Client: The target is protein-L-isoaspartate O-methyltransferase from Pseudonocardia: MSDAADATTPRADLVARLRTQGITDGRVLDAVGRVPRERFVATGDESRAHDDTALAIGRGQTISSPWIVAASIDALQVGPDARVLEVGTGSGYAAAVLAKCVGEVVTVERDAVLAEDARDLLRDLSPGVRVLTGDGVTAGAGFGPFDGIVVTAMAYREIPPELIEQLAPGGSLVCPVGDDRSGSLVRYRDGETVDLAPVSFVPLVRGTDG

The starting minibinder is: MSEEDRRIAEEIYERIIELAKRNGGNKALLLGSFKNMAFMQFPEDRERSERIFDRLKEMVEEEIRRQQQQ

Computed backbone of the complex, before any changes:
């Protein structure tokens, strides 16, 4: 019998919904369709994993909605061989999606418990992803320069200049910028910033173990 | 829905409209924005977040209808 508990159909329905919400990059949509998001959610939430919503994952953190993950990665406009930094590993879901879209992923998580959990899970699901524990703004610098940088926490008032310094020539950075928990998802490239969409994220916190 | 939740929905709506002015009128991502902000309010209370999102959708539809009548 049945793969009734199989997440394939709900995941395909999610991909269809993302197209209607402005996600156009085929590699991103394909990646969302293949990454088992149910593996990244909190115990008990597996049946809701492919609802296009953020879910709590403990420790004051959320797994971002598939839409915000897809929108952030789509906005990078990088090729399949790109080296990309993710700031804010969280559950590891966005890193797994990135890993299906680009050539190399480095992801940084300041919370040591979240980082270790994500590292364990990604060892199984996306073994090439490098998970670092540290300050998201500085810890990845030794692995740069990056063709793309995705920030998954709200930067206060400006993109951290340290991240801009980690971009390769022509590289792009996608970051939510605002005040408390709301602002604009922006793309920075070659000195220009474009506002993409209103968004809410948990705050970007400097340092480790906050 | 509670009065607090109605106020939260109104605040989200106003914030999104203000921020959207910065992106040149690109509306392709707005539904996603509303959903993102609604579910970030109460990520551990899905039903409450859904009610807030439903209210936001109603507010958007009302505004579209109002603009079409002008």
């Amino acid at each position: 019998m049945s793969d009734a508990a199989d997440a394939t159909t709900p995941r395909a329905d999610l991909v269809a919904r993302l197209r209607t919400q402005g996600i156009t990059d085929g590699r991103v949509l394909d990646a969302v369709g293949r990454v088992p998001r149910e593996r990244f959610v909190a115990t008990g939430d597996e049946s809701r994993a492919h609802d296009d919503t953020a879910l709590a994952i403990g420790r004051g953190q959320t797994i971002s909605s598939p839409w915000i993950v897809a929108a952030s990665i789509d906005a990078l406009q990088v090729g399949p061989d790109a080296r990309v930094l993710e700031v804010g590993t969280g559950s590891g879901y966005a890193a797994a999606v990135l890993a299906k879209c680009v050539g190399e992923v480095v992801t940084v998580e300041r919370d040591a418990v979240l980082a270790e959990d994500a590292r364990d899970l990604l060892r199984d699901l996306s073994p090439g992803v490098r998970v670092l524990t540290g300050d998201g703004v500085t810890a990845g610098a030794g692995f740069g320069p990056f063709d793309g940088i995705v920030v998954t926490a709200m930067a206060y008032r400006e993109i951290p200049p340290e991240l801009i310094e980690q971009l390769a020539p022509g590289g792009s950075l996608v970051c939510p910028v605002g005040d408390d928990r709301s602002g604009s998802l922006v793309r920075y490239r070659d000195g220009e910033t474009v506002d993409l969409a209103p968004v809410s994220f948990v705050p970007l916190v400097r340092g480790t173990d906050g | 829905m509670s009065e607090e939740d109605r106020r939260i929905a109104e605040e989200i709506y106003e914030r999104i409209i203000e921020l959207a002015k910065r992106n040149g009128g690109n509306k392709a991502l707005l539904l996603g924005s509303f959903k993102n902000m609604a579910f970030m309010q109460f990520p551990e209370d899905r039903e409450r977040s859904e009610r807030i999102f439903d209210r936001l959708k109603e507010m958007v539809e009302e505004e579209i209808r109002r603009q079409q009548q002008q």

Consultant: Every structure and binding outcome here is a computed prediction, not a measurement.

Client: The first round pairs p.Arg15Phe with p.Gly32Pro. Binder Arg15, in helix 1, salt-bridges target Asp179 and hydrogen-bonds Ser182; binder Gly32, in helix 2, grazes target Gln21 and Trp67. What is the expected outcome?

Consultant: Likely comparable to the start, which remains the baseline. Phe15 trades those polar bonds for packing against target Ser182, Gly183 and Pro198, while Pro32 settles against target Gln21 and Trp67.

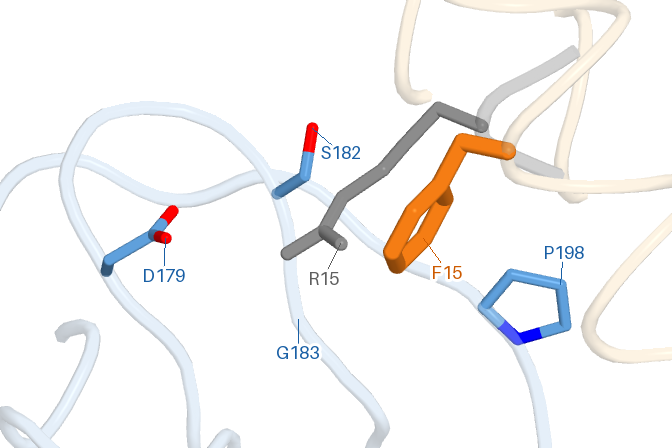
Binder p.Arg15Phe, old side chain gray and new orange, with target Asp179, Ser182, Gly183 and Pro198 in blue. The close-ups each come from a single predicted structure, whose polar contacts are dashed; the discussion ignores those that don't recur across predictions.

Client: In helix 2, Leu29 touches target Gly22, Trp67 and Ala197, Leu31 brushes target Gln21, and Met40 rests on target Ser200 and Phe201. Is p.Leu29Tyr with p.Leu31Ser and p.Met40Trp an improvement?

Consultant: No, it's a large predicted step backward. Both aromatics add contacts, including a Tyr29 hydrogen bond to target Asp74, but the binder's Pro43–Glu44 loop loses packing on target Thr62 and Ala56. The extra bulk may disturb the fit.

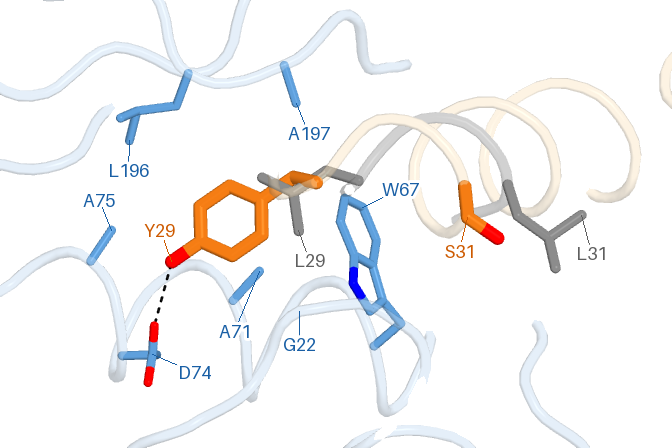
Binder p.Leu29Tyr and p.Leu31Ser with target Gly22, Trp67 and Asp74.

Client: Assume p.Met1Leu, at the free terminus, and p.Met40Glu, over target Ser200 and Phe201. Is binding predicted to drop?

Consultant: Yes, sharply. Glu40 hydrogen-bonds target Thr62 and salt-bridges Arg181, but leaves Phe201. Losing that nonpolar contact may outweigh the new bonds.

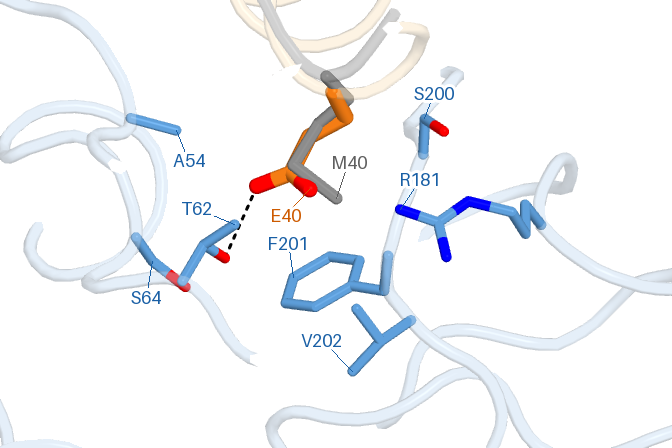
Binder p.Met40Glu with target Thr62, Arg181 and Phe201.

Client: Gly32 only skims the target, and Ser49, in helix 3, makes no stable contact. True or false: p.Gly32Pro with p.Ser49Ala changes binding very little.

Consultant: False; predicted binding improves, and both enter the baseline. Pro32 lies against target Gln21 and Trp67, and Ala49 may steady its helix. Proline brings no net gain alongside Phe15 in the first round, so the credit is uncertain.

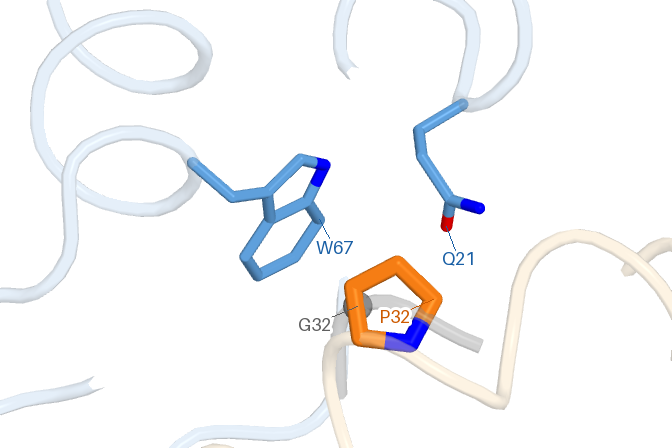
Binder p.Gly32Pro with target Gln21 and Trp67.

Client: In helix 2, Ser33 hydrogen-bonds the target's Pro198 backbone, and Phe39 leans on target Thr53. Would p.Ser33Met with p.Phe39Asn beat the baseline?

Consultant: Probably not; it's predicted to fall far short. No reliable bound arrangement emerges, though methionine's bulk and missing hydroxyl are plausible liabilities.

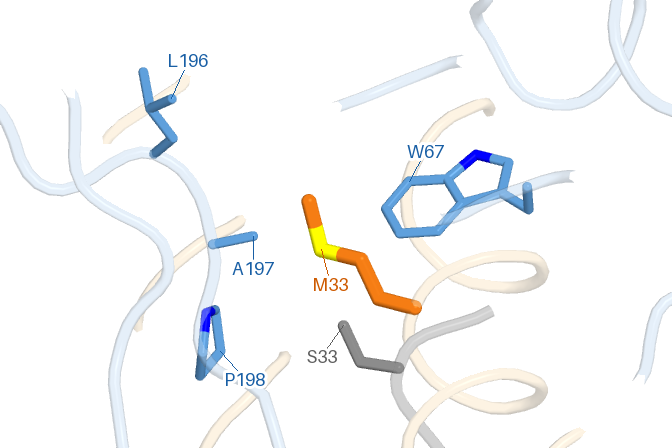
Binder p.Ser33Met with target Trp67 and Pro198.

Client: Pro32 meets target Gln21 and Trp67; Met40 now spans target Thr62 and Ser200 through Val202. Would p.Pro32Asn with p.Met40Asp leave binding unaffected?

Consultant: No, modelled binding drops steeply. The binder's placement is uncertain, but making both nonpolar side chains polar probably sacrifices packing.

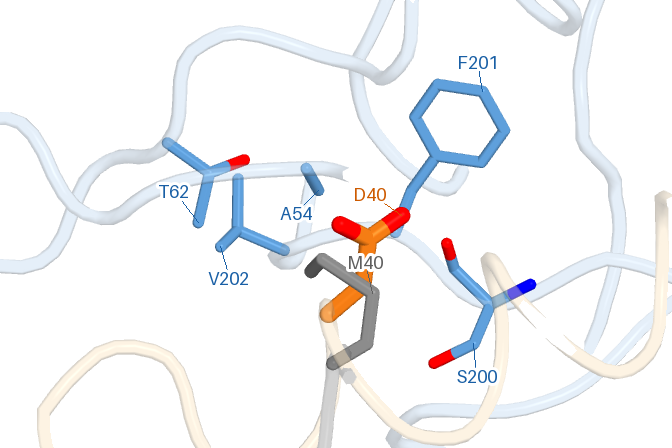
Binder p.Met40Asp with target Thr62, Ser200 and Phe201.

Client: Ser33 and Asn36 hydrogen-bond the target backbone at Pro198 and Ser200, respectively. What is expected from p.Ser33Val with p.Asn36His?

Consultant: Likely severe impairment. The complex is too uncertain to read contacts from; valine cannot make serine's bond, and histidine may not reproduce asparagine's.

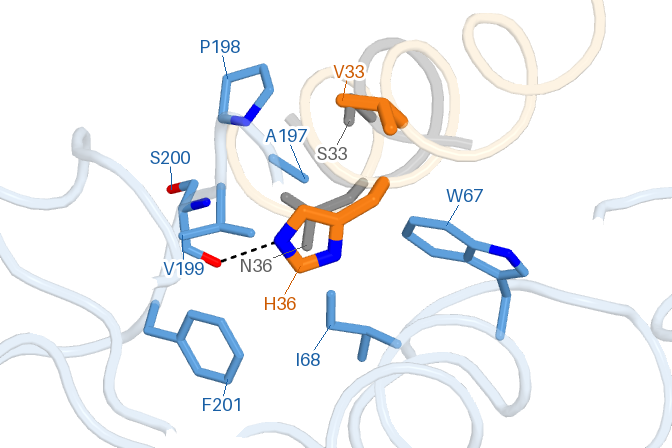
Binder p.Ser33Val and p.Asn36His with target Trp67, Pro198 and Ser200.

Client: Asn36 also touches target Ile68, while Arg46, in helix 3, sits against the like-charged target Arg48. Is p.Asn36Ile with p.Arg46Ala an improvement?

Consultant: No, a major predicted setback, without a dependable placement. Losing the amide's hydrogen bond may cost more than relieving the repulsion saves.

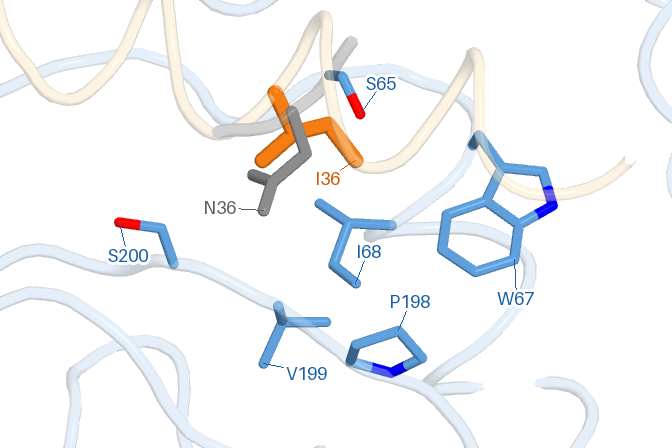
Binder p.Asn36Ile with target Ile68 and Ser200.

Client: Ile16 touches target Pro198, and Met37 covers target Ser182 and Pro198 through Ser200. With p.Ile16Glu and p.Met37Leu, is binding predicted to drop?

Consultant: Yes, heavily. Glu16 hydrogen-bonds target Ser182, but Leu37 reaches only target Val199 and Ser200, and binder Arg15 loses its salt bridge. Added charge and thinner cover probably suit the target's nonpolar Pro198 poorly.

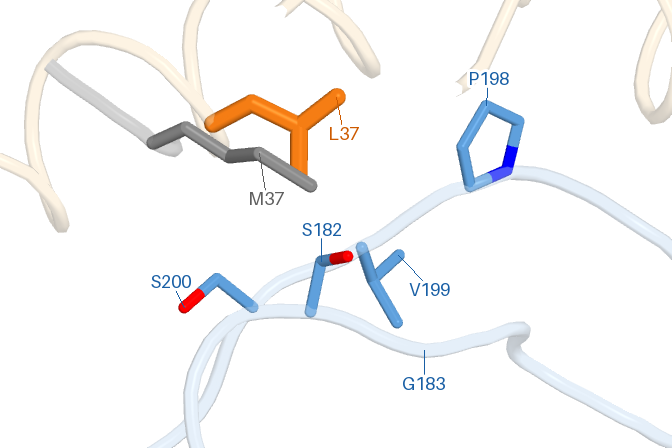
Binder p.Met37Leu with target Ser182, Pro198 and Val199.

Client: Leu19, in helix 1, contacts target Gly183 and Pro198; Leu31 has no lasting target partner. Would p.Leu19Trp with p.Leu31Met leave binding unaffected?

Consultant: No, predicted binding rises, and both join the baseline. Trp19 stretches along target Asp195 through Pro198 and hydrogen-bonds Ser184. With Met31 still off the interface, the broad indole and its NH are the likelier explanation.

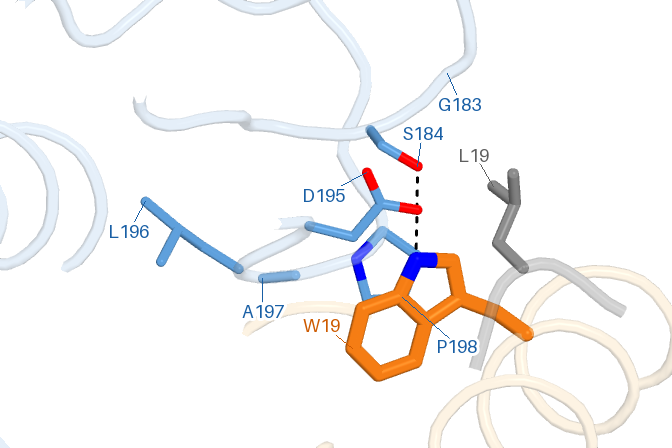
Binder p.Leu19Trp with target Ser184 and Asp195 through Pro198.

Client: Arg15 bonds to target Ser182, Trp19 lines that strand, and Met40 touches target Thr62, Ser200 and Phe201. True or false: p.Arg15Phe, p.Trp19Phe and p.Met40Glu together change little.

Consultant: True, as modelled, so the baseline stays. Both phenylalanines reach target Pro198. Glu40 hydrogen-bonds target Thr62 and Val202 and this time keeps Phe201. That, or compensation from the accompanying substitutions, may explain why glutamate is tolerated here.

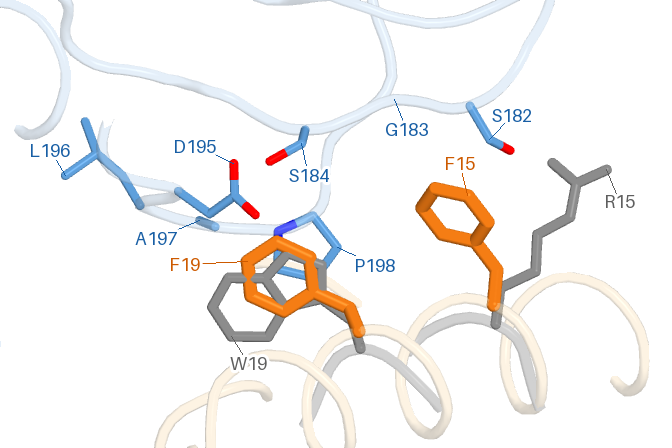
Binder p.Arg15Phe and p.Trp19Phe with target Ser182, Ser184 and Pro198.

Client: Trp19 and Met37 flank target Pro198, and Pro32 meets target Gln21 and Trp67. Would p.Trp19Val, p.Pro32Thr and p.Met37Ala beat the baseline?

Consultant: Probably not; the prediction is far poorer. Val19 loses target Asp195 through Ala197, Thr32 keeps only target Trp67, and Ala37 hardly reaches the surface. The interface is probably underfilled.

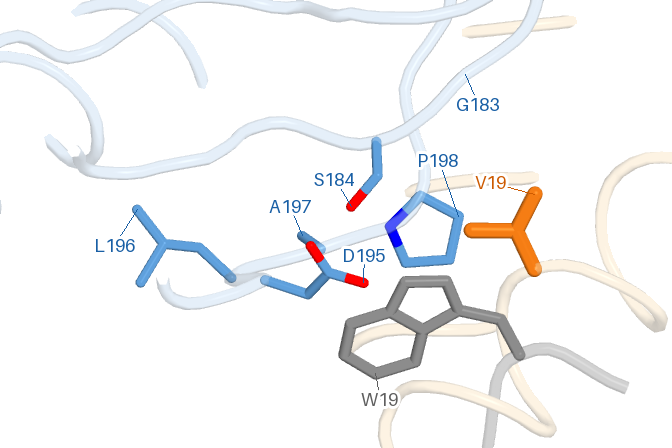
Binder p.Trp19Val with target Ser184, Asp195 and Pro198.

Client: Trp19 and Ser33 hydrogen-bond target Ser184 and Pro198, respectively; Gln41 grazes target Arg181. Would p.Trp19Phe, p.Ser33Thr and p.Gln41Arg leave binding unaffected?

Consultant: No, it's expected to drop. Phe19 and Thr33 still pack but lose both hydrogen bonds, and Arg41 brings positive charge beside target Arg181. Any of these could contribute.

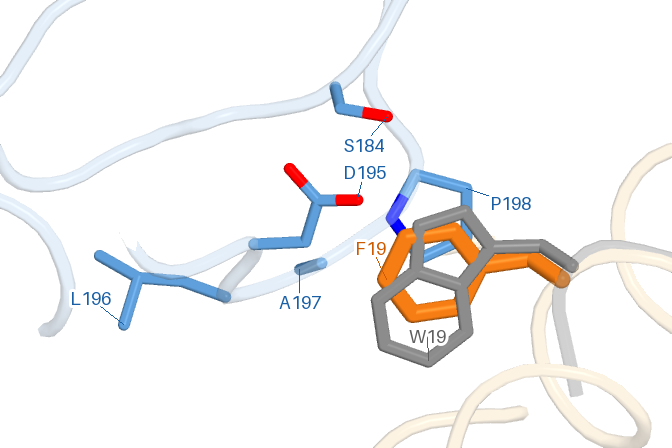
Binder p.Trp19Phe with target Ser184 and Asp195 through Pro198.

Client: Ile16 rests on target Pro198, where Trp19's strand contacts end. What is expected from p.Ile16Phe with p.Trp19Met?

Consultant: Likely a large loss. Met19 gives up target Asp195, Leu196 and the Ser184 hydrogen bond. Phe16 gains no partners and may crowd binder Leu30, which leaves target Pro198.

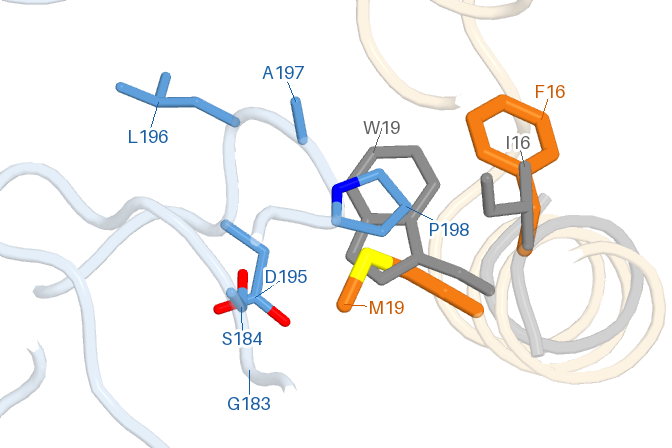
Binder p.Ile16Phe and p.Trp19Met with target Ser184, Leu196 and Pro198.

Client: Arg15 bonds to target Ser182 and Asn36 to target Ser200; Arg46 salt-bridges target Asp51 beside Arg48. Is p.Arg15Phe with p.Asn36Gln and p.Arg46Gln an improvement?

Consultant: Yes, a predicted improvement, and all three are kept. Phe15 covers target Ser182, Gly183 and Pro198. Gln36 retains the backbone bond and adds target Trp67. Gln46 gives up the salt bridge but hydrogen-bonds target Thr53 and Ala54, plausibly easing repulsion too. Their separate contributions are unresolved.

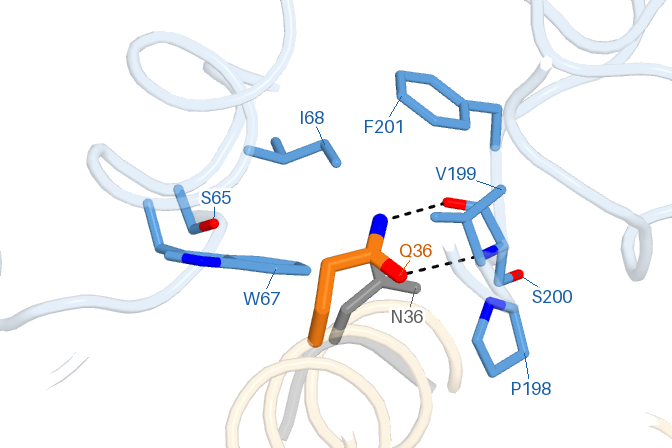
Binder p.Asn36Gln with target Trp67, Ile68 and Ser200.

Client: Gln36 holds the target's Ser200 backbone, and loop residue Pro43 touches target Leu55, Ala56 and Thr62. Assume p.Gln36Lys and p.Pro43Tyr. Is binding predicted to drop?

Consultant: Yes, greatly. Lys36 salt-bridges target Asp52 and Tyr43 hydrogen-bonds target Gly60, but the bonds to the target's Ser200 and Ala56 backbone disappear. Those seem more valuable.

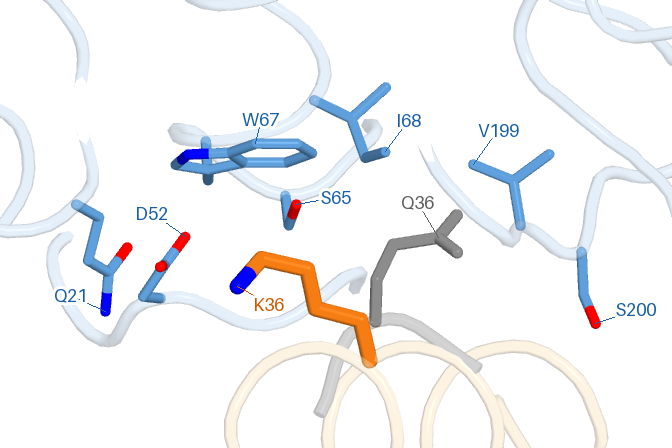
Binder p.Gln36Lys with target Asp52, Trp67 and Ser200.

Client: Met37 lines target Pro198 through Ser200, Phe39 meets target Thr53, and Glu44 brushes target Ala56. True or false: p.Met37Ile, p.Phe39Lys and p.Glu44Lys change little.

Consultant: False; predicted binding deteriorates badly. The binder shifts, Ile37 reaches target Leu204, and neither lysine engages firmly. Branching at 37 or losing the ring at 39 may unseat helix 2.

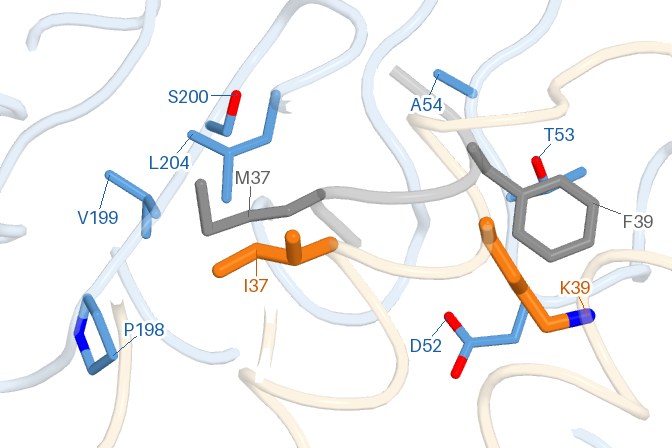
Binder p.Met37Ile and p.Phe39Lys with target Thr53, Pro198 and Leu204.

Client: Which design is best overall?

Consultant: The one carrying p.Arg15Phe, p.Leu19Trp, p.Leu31Met, p.Gly32Pro, p.Asn36Gln, p.Arg46Gln and p.Ser49Ala. It has a confidently modelled interface and is predicted to bind far better than the start: MSEEDRRIAEEIYEFIIEWAKRNGGNKALLMPSFKQMAFMQFPEDQERAERIFDRLKEMVEEEIRRQQQQ

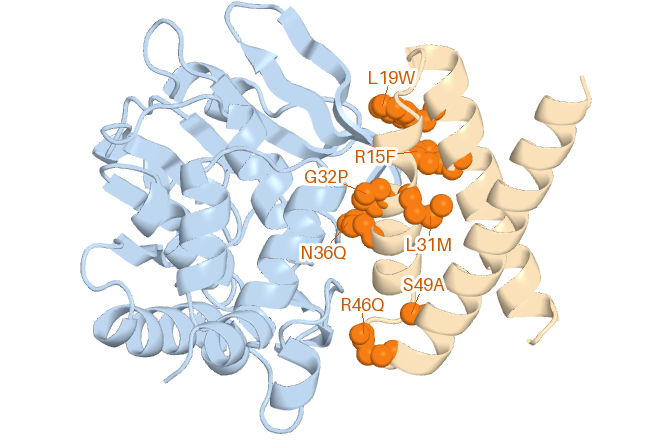
The final complex, target pale blue and binder pale orange, with changed side chains as orange spheres.

Client: What does this target want from a binder?

Consultant: The predictions favor nonpolar cover around target Pro198, supplied by binder Phe15, Ile16, Trp19, Leu30 and Met37. They favor hydrogen bonds to the target backbone from a small Ser33, an amide at 36 and the Pro43 main chain. Binder Pro32 suits target Trp67, Phe39 suits target Thr53, Met40 suits target Phe201, and neutral Gln46 fits beside target Arg48.

They discourage a small or nonaromatic residue at binder position 19, replacing Ser33 or Met37, and trading backbone bonds for salt bridges. An acid at 40 is risky, though tolerated in one combination. Because the substitutions all come in groups, these single-position preferences remain inferences.